# Nanobody variants against a methyltransferase domain-containing protein

A glutamate on one helix of the target, a methyltransferase domain-containing protein from Pseudomonadota, lay where CDR1 and CDR3 of the starting nanobody converged.

Target sequence: MSARHQEILKDNLFTGKIGAEYEFLRIMCPNHTVLAKRVGETVAEWKPGAALKGVEVGCGTGISTLALLAARDDLTLIAIDSAAKMIDQARESLADYVSRGRVDFRQADALEALKALPAASVDVVASNYAIHNFTQDYRAQVLAEIHRVLVPGGLFVNGDRYAIDDRAAHLADTQAMVRQWFRLFRELDRLDLLEDWIVHLYSDESPEHIMYYQPSLTQLAETGFAVTVDFREGVDTLLKAIKT

Starting nanobody: EVQLVESGGGVVQPGGSLRLSCAASGFPSKGRVLYWYRQAAGIERELIASIFSDGSTNYVDSVKGRFTISRDNSENTMYLQMNSLRAEDTGLYYCAKITLEPNARVIWFGGPKFVWGQGTLVTVSS

Modelled complex:
Amino acid sequence: MSARHQEILKDNLFTGKIGAEYEFLRIMCPNHTVLAKRVGETVAEWKPGAALKGVEVGCGTGISTLALLAARDDLTLIAIDSAAKMIDQARESLADYVSRGRVDFRQADALEALKALPAASVDVVASNYAIHNFTQDYRAQVLAEIHRVLVPGGLFVNGDRYAIDDRAAHLADTQAMVRQWFRLFRELDRLDLLEDWIVHLYSDESPEHIMYYQPSLTQLAETGFAVTVDFREGVDTLLKAIKT
Amino acid sequence: EVQLVESGGGVVQPGGSLRLSCAASGFPSKGRVLYWYRQAAGIERELIASIFSDGSTNYVDSVKGRFTISRDNSENTMYLQMNSLRAEDTGLYYCAKITLEPNARVIWFGGPKFVWGQGTLVTVSS
């Protein structure tokens, strides 16, 4: 039985247009790209030697999708995002994987797409920087559906932002991040895009959306998962949730 | 508009050294991150090093300990010092920076692109 190292993804995996997107994301949100690779490597180490069926929730333009598919050859993936433009770019960027039947990109509401799948039908559900976008009620329903579609002993892996439970510490972390964004978008002469990012952050921080660390671990446990946290730096967290 | 011009390439024996330069002109010229890429014949361009405006650096494993990236923000110039050169280092060396397409409405991503120089050729052969 072999385990794959966290560094099996090659240094130049992200090239071309997706490479520019990856590098911009690395500048703007450094841990987002760290988590994308960790999600892929975590799935690569999961049940080696067995072909896996997976679902990705919130695939965006395919950055973490590529990390997942490149990390192991025996993964077949359904990748879901509600935004048509995201799906279109992901299909273009990962056209090779699409043509080889390794990934099926679906424009869909995450909850509806999960409900369409049979119970105990997938080995792995992966997500990177998507779950925190959901409202509290919608998120609870998505997590319940993730649990339902997983086989017994199946894996949910999430790389995401989980707010720091101490409110003062969380505010300080947010201020540091926003300060960095001001420097970046001023250098780009695109303060209009910074405005969009601040509005989005404000939504993420609202009572309806905010995903606090300890309450989230409790929520996963109450949904029926055994949870392990493999990485946490500030808000940026990689967790594994195994269906018990 | 930004133009990037590389220089300093040439022919060198294995074990030798070269220093590449990248001069940026146009506005905005400084860029938060500057990159060195290389392209061997028949292969896609590969990242080899990057440097942030605060001086922090990143290297791919194949060049760590042999290559050093640096920048002079006052002269809008980036350098790549290449030591202990090997045959596999042969290729066309490009500097690059990230910008956004002028009319991009980038809420999530989809507007970023590289600005490339013309490249400077490095040949490592005996």
């Amino acid at each position: 039985m072999s385990a794959r190292h966290q560094e099996i993804l090659k240094d130049n995996l992200f090239t071309g247009k997706i490479g520019a997107e990856y590098e911009f994301l690395r500048i703007m949100c450094p841990n987002h790209t760290v988590l994308a690779k960790r999600v892929g490597e975590t799935v690569a180490e999961w049940k080696p030697g067995a072909a896996l069926k997976g679902v990705e929730v919130g695939c965006g333009t395919g950055i973490s999708t590529l990390a997942l598919l490149a990390a192991r050859d025996d993964l077949t993936l359904i990748a879901i995002d509600s935004a048509a433009k995201m799906i279109d770019q992901a299909r273009e960027s990962l056209a090779d994987y699409v043509s080889r039947g390794r990934v099926d990109f679906r424009q869909a509401d995450a909850l509806e797409a999960l409900k369409a799948l049979p119970a105990a039908s997938v080995d792995v559900v992966a997500s990177n920087y998507a779950i925190h976008n959901f409202t509290q009620d919608y998120r609870a329903q998505v997590l319940a559906e993730i649990h339902r579609v997983l086989v017994p002993g199946g894996l949910f892996v999430n790389g995401d932002r989980y707010a720091i439970d101490d409110r003062a510490a969380h505010l300080a972390d947010t201020q540091a991040m926003v300060r960095q964004w001001f420097r970046l978008f001023r250098e780009l002469d695109r303060l209009d895009l910074l405005e969009d990012w601040i509005v989005h952050l404000y939504s993420d921080e609202s009572p309806e959306h905010i995903m606090y660390y300890q309450p989230s671990l409790t929520q996963l446990a109450e949904t029926g998962f055994a949870v392990t946290v493999d990485f946490r730096e500030g808000v940026d967290t990689l967790l594994k949730a195994i269906k018990t | 508009e930004v133009q990037l011009v590389e220089s300093g390439g040439g022919v060198v024996q294995p074990g030798g050294s070269l220093r590449l330069s990248c001069a940026a002109s146009g506005f905005p010229s400084k860029g938060r991150v500057l990159y060195w890429y290389r392209q061997a014949a028949g292969i896609e361009r590969e990242l080899i090093a990057s440097i942030f405006s605060d001086g922090s650096t990143n290297y791919v494993d194949s060049v760590k300990g042999r290559f050093t990236i640096s920048r002079d923000n006052s002269e809008n110039t980036m350098y790549l010092q290449m030591n202990s050169l090997r045959a596999e280092d042969t290729g066309l060396y490009y500097c690059a920076k990230i910008t956004l397409e002028p009319n991009a409405r980038v809420i999530w991503f989809g507007g970023p692109k590289f600005v490339w120089g013309q490249g400077t050729l490095v040949t490592v052969s005996s």

Every structure and binding effect here was computed, not measured. Numbering runs sequentially along each chain, without an antibody scheme. Each variant was built on the parent sequence, meaning the best nanobody up to that point, and compared with it.

## F114Y

In CDR3, F114 rested against target G19, A20 and that glutamate, E23. With tyrosine there, the nanobody was predicted to bind far more loosely. No reliable pose emerged, so it was only an inference that the added hydroxyl lacked room against the helix.

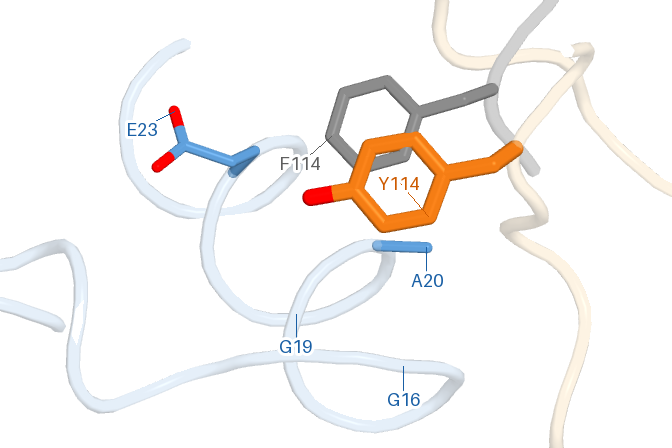
F114Y near target G16, G19, A20 and E23, with the old side chain gray, the new one orange and target residues blue. The close-ups each come from a single predicted structure, whose polar contacts are dashed; the discussion ignores those that don't recur across predictions.

## F114I

The same ring, lying across target G19, A20 and E23, was exchanged for isoleucine. Predicted binding improved, and this became the parent sequence.

I114 kept target A20 and E23 but left G19, and the pose shifted. In CDR1, R32 and V33 left target I27, and Y35 lost its hydrogen bond to target E23, while V33 and the G31 backbone engaged target E187. A compact, branched side chain may have let the nanobody settle differently.

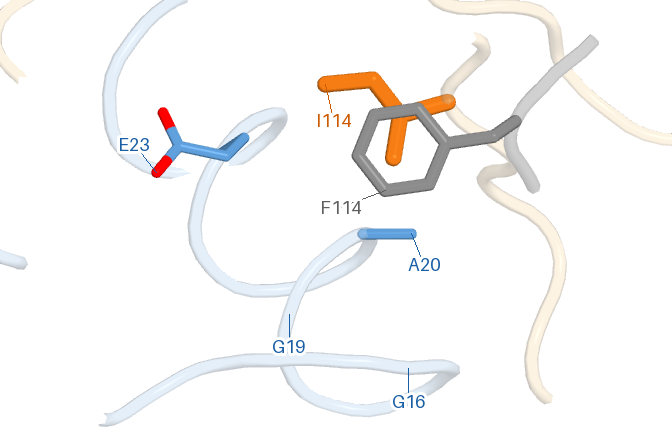
F114I beside target G16, G19, A20 and E23.

## P112N + I114F

Nanobody P112 sat against target A20, E21 and F24, and I114 against A20 and E23. After both substitutions, the modelled interface was far less stable, with no dependable pose. Phenylalanine had already ranked below isoleucine, and asparagine may have suited the nonpolar contacts poorly, but its share was not isolated.

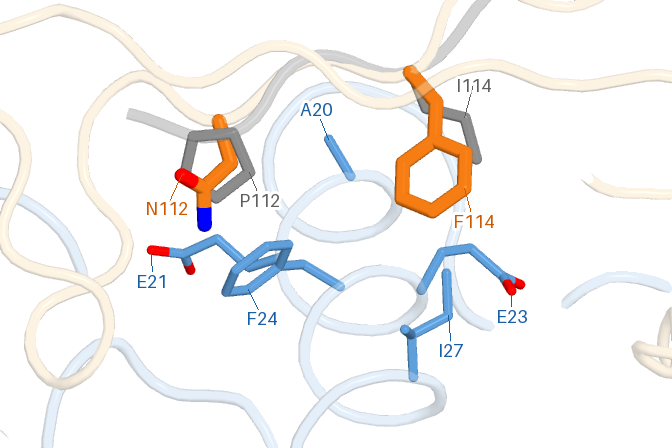
P112N + I114F with target A20, E21, E23, F24 and I27.

## F52W

In CDR2, F52 lay against target R183 and E187. The tryptophan variant was predicted to be on par with the parent sequence, which was retained. W52 kept both partners and reached target L184, but nanobody R105 lost its salt bridge to target D196, so gains and losses may have cancelled.

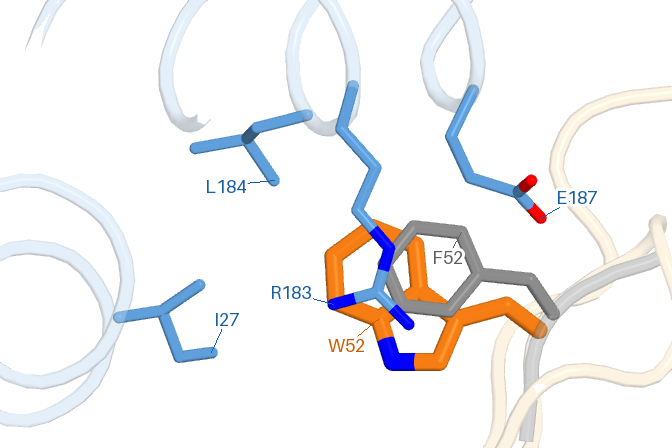
F52W among target I27, R183, L184 and E187.

## F52D

Aspartate replaced the same ring over target R183 and E187. Computed binding got worse, and F52 stayed. In a shifted pose, D52 formed a salt bridge with target R26, while nanobody G31 and V33 lost contacts with target E187. New charge pairing apparently did not repay the lost aromatic packing.

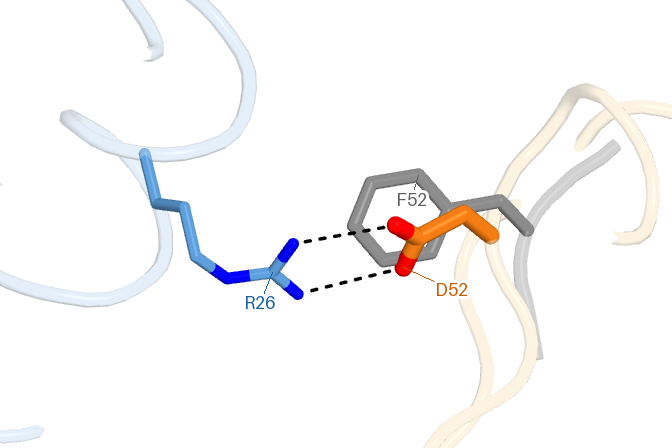
F52D and target R26, with the old nanobody laid onto the new pose.

## V33H

V33 of CDR1 leaned on target E187 and hydrogen-bonded to it through the backbone. With histidine, the interface was predicted to be far less stable, so valine stayed. No trustworthy pose was available to explain this, though the larger, polar ring may have crowded a close backbone approach.

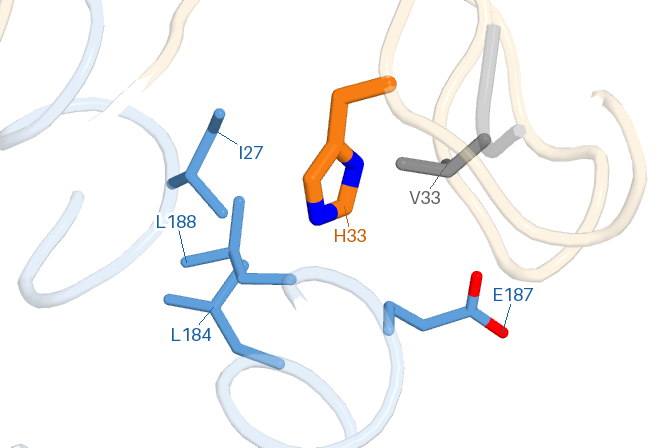
V33H near target I27, L184, E187 and L188.

## A104V

In CDR3, A104 made a backbone hydrogen bond to target R190. Valine left expected affinity about level and was not adopted. The bond persisted, as suited an interaction needing no particular side chain. Nanobody I107 gained target F185 and L193, perhaps offset by contacts lost from CDR1.

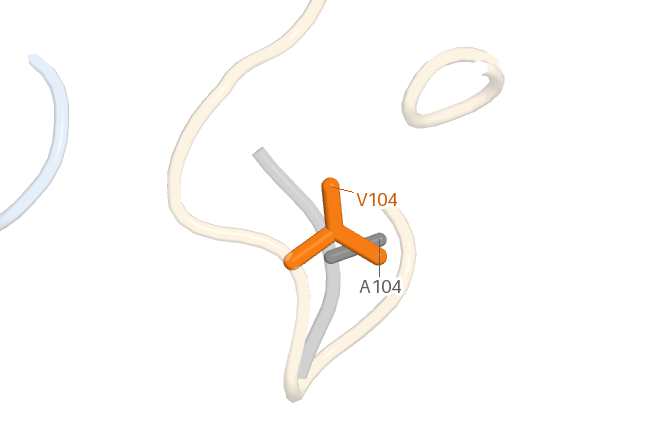
A104V, with no target residue close enough to draw.

## F52Y + I114L

Nanobody F52 covered target R183 and E187, while I114 met target A20 and E23. For this pair, predicted binding got far worse. Both new side chains kept those partners, although nanobody G31 and Q39 lost hydrogen bonds to target E187 and I8, respectively. The contacts did not readily explain so large a drop, and neither substitution could be blamed alone.

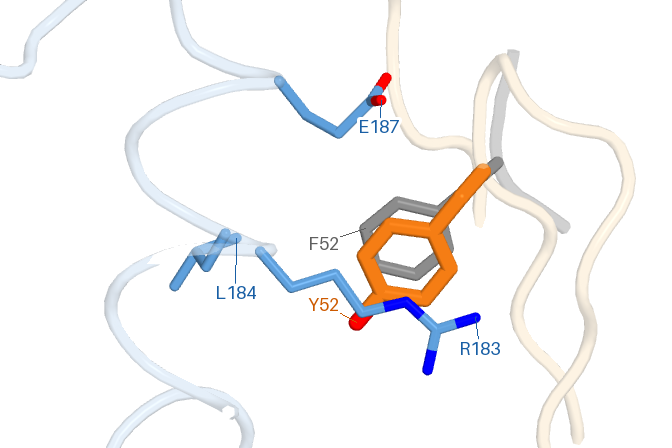
F52Y against target R183, L184 and E187.

## N58K

N58 of CDR2 hydrogen-bonded to target R183. After the change to lysine, the computed interface was much less stable. K58 lost that bond and only grazed target Q180. Lysine cannot accept a hydrogen bond from arginine, and its positive charge was probably unwelcome there.

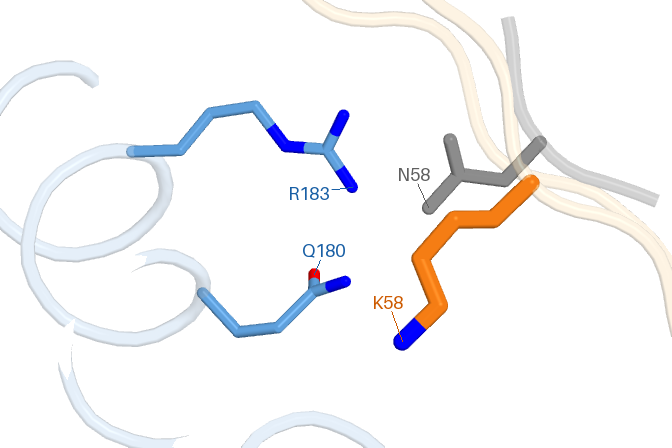
N58K beside target Q180 and R183.

## F52L + S56Q

Within CDR2, F52 contacted target R183 and E187, and S56 hydrogen-bonded to the same arginine. This variant was modelled as a far looser binder than the parent sequence. L52 merely brushed target L184 and E187, Q56 found no lasting partner, and nanobody N58 also released R183. The combined loss around that arginine was a plausible cause.

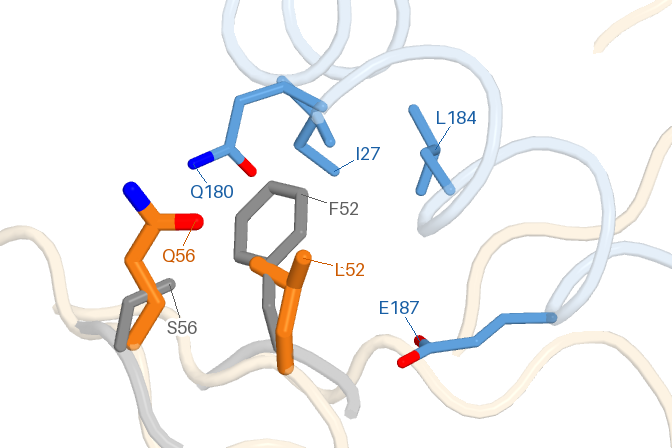
F52L + S56Q near target I27, Q180, L184 and E187, with the old nanobody superposed on the new pose.

## P102S + P112V

Of these CDR3 prolines, P102 scarcely reached target R190, whereas P112 rested on target A20, E21 and F24. Here predicted binding got better, and both substitutions entered the parent sequence.

V112 kept the proline's partners, while the backbones of S102 and nanobody L100 gained hydrogen bonds to target R190. Removing the rings may have freed the loop to adjust, though neither substitution was tested alone.

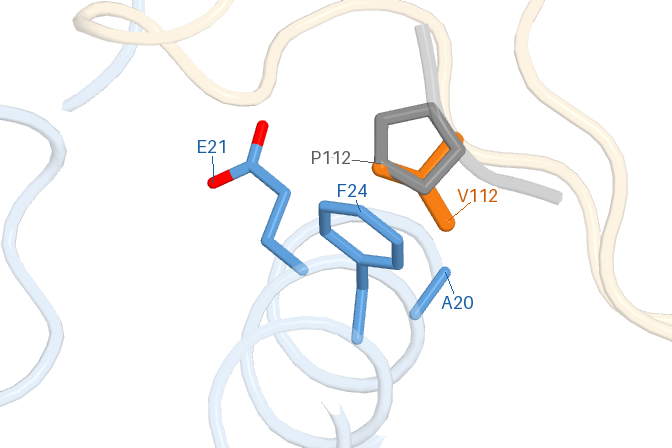
P112V against target A20, E21 and F24.

## V106S

V106 in CDR3 lay against target D196 and W197, with a backbone hydrogen bond to the latter. With serine, the modelled interface was more stable, and the substitution was carried forward.

S106 only skimmed target L193, and the newly gained bonds to target R190 disappeared. However, nanobody I107 reached target L25, and W108 reached target E21 and L25. The smaller residue perhaps allowed its bulky neighbours to seat better.

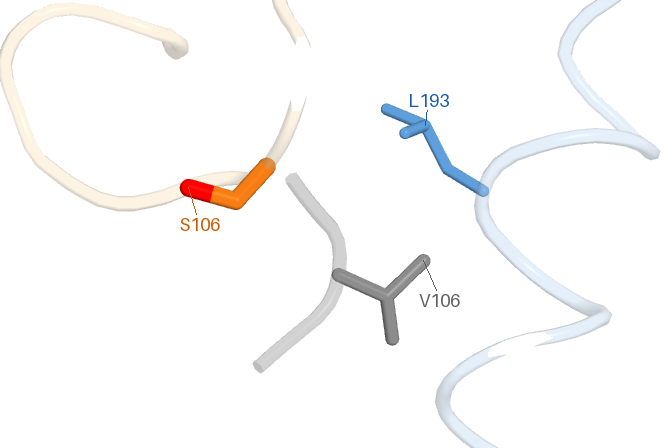
V106S and target L193, with the old nanobody overlaid on the new pose.

## Y35R + T99I

Y35 of CDR1 rested on target I27, and T99 of CDR3 lightly touched target L188. Together, the substitutions were predicted to loosen binding greatly. R35 kept I27 and hydrogen-bonded to the backbone of target E23, while I99 made no consistent contact. Nanobody V33 lost its bond to target E187, and R45 its packing on target E23. Those disturbances may have mattered, but could not be assigned to either substitution.

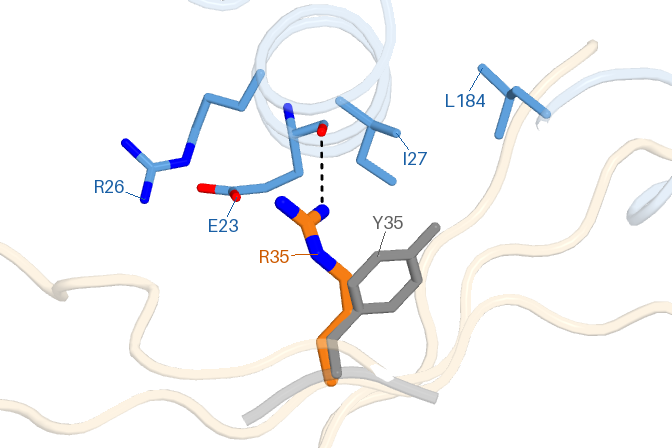
Y35R among target E23, R26, I27 and L184.

## S56D

S56 in CDR2 hydrogen-bonded to target R183. With aspartate, computed binding stayed about where it was, and serine was retained. D56 packed against the arginine and formed a salt bridge, whose benefit may have been spent on desolvating the charges.

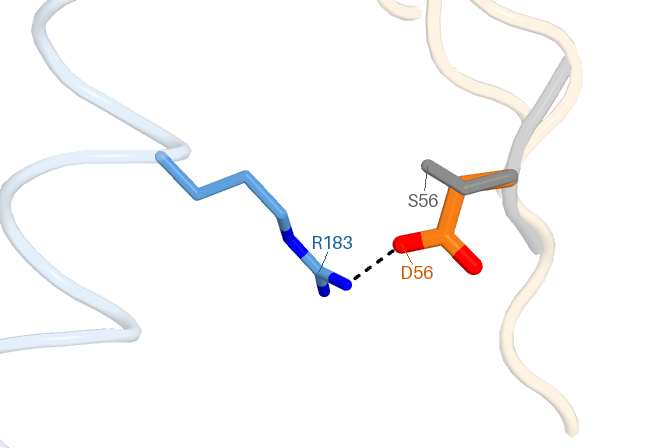
S56D beside target R183.

## The resulting design and what the predictions favored

The best design carried P102S + V106S + P112V + F114I and was predicted to bind far better than the start, with a confidently modelled interface.

Final nanobody: EVQLVESGGGVVQPGGSLRLSCAASGFPSKGRVLYWYRQAAGIERELIASIFSDGSTNYVDSVKGRFTISRDNSENTMYLQMNSLRAEDTGLYYCAKITLESNARSIWFGGVKIVWGQGTLVTVSS

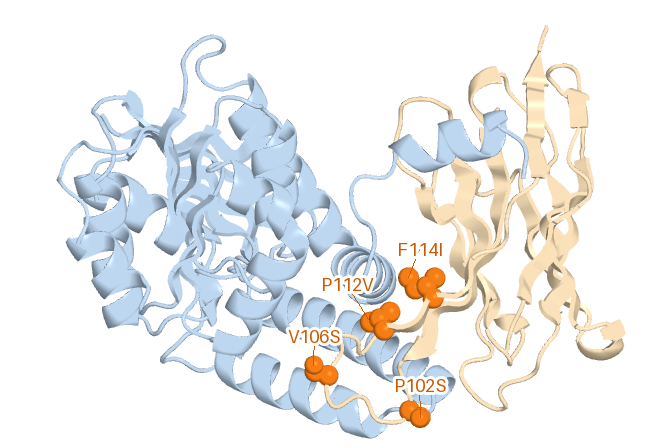
The whole final complex, with the target pale blue, the nanobody pale orange and side chains differing from the start as orange spheres.

Against target A20, E23 and F24, the predictions favored compact, branched hydrophobic residues in CDR3: isoleucine at 114 and valine at 112, the latter tested only alongside S102. They preferred a small serine at 106, with nanobody I107, W108 and F109 covering the target surface around L25, M86 and W197. Framework residues Y37, R45 and W116 surrounded target E23.

Around target R183 and E187, they favored valine at nanobody position 33, phenylalanine or tryptophan at 52, and hydrogen-bond acceptors at 56 and 58. They disfavored aromatic rings at 114, histidine at 33, aspartate at 52 and lysine at 58, as well as the pairs P112N + I114F, F52Y + I114L, F52L + S56Q and Y35R + T99I. Adding a salt bridge was not in itself enough to improve predicted binding.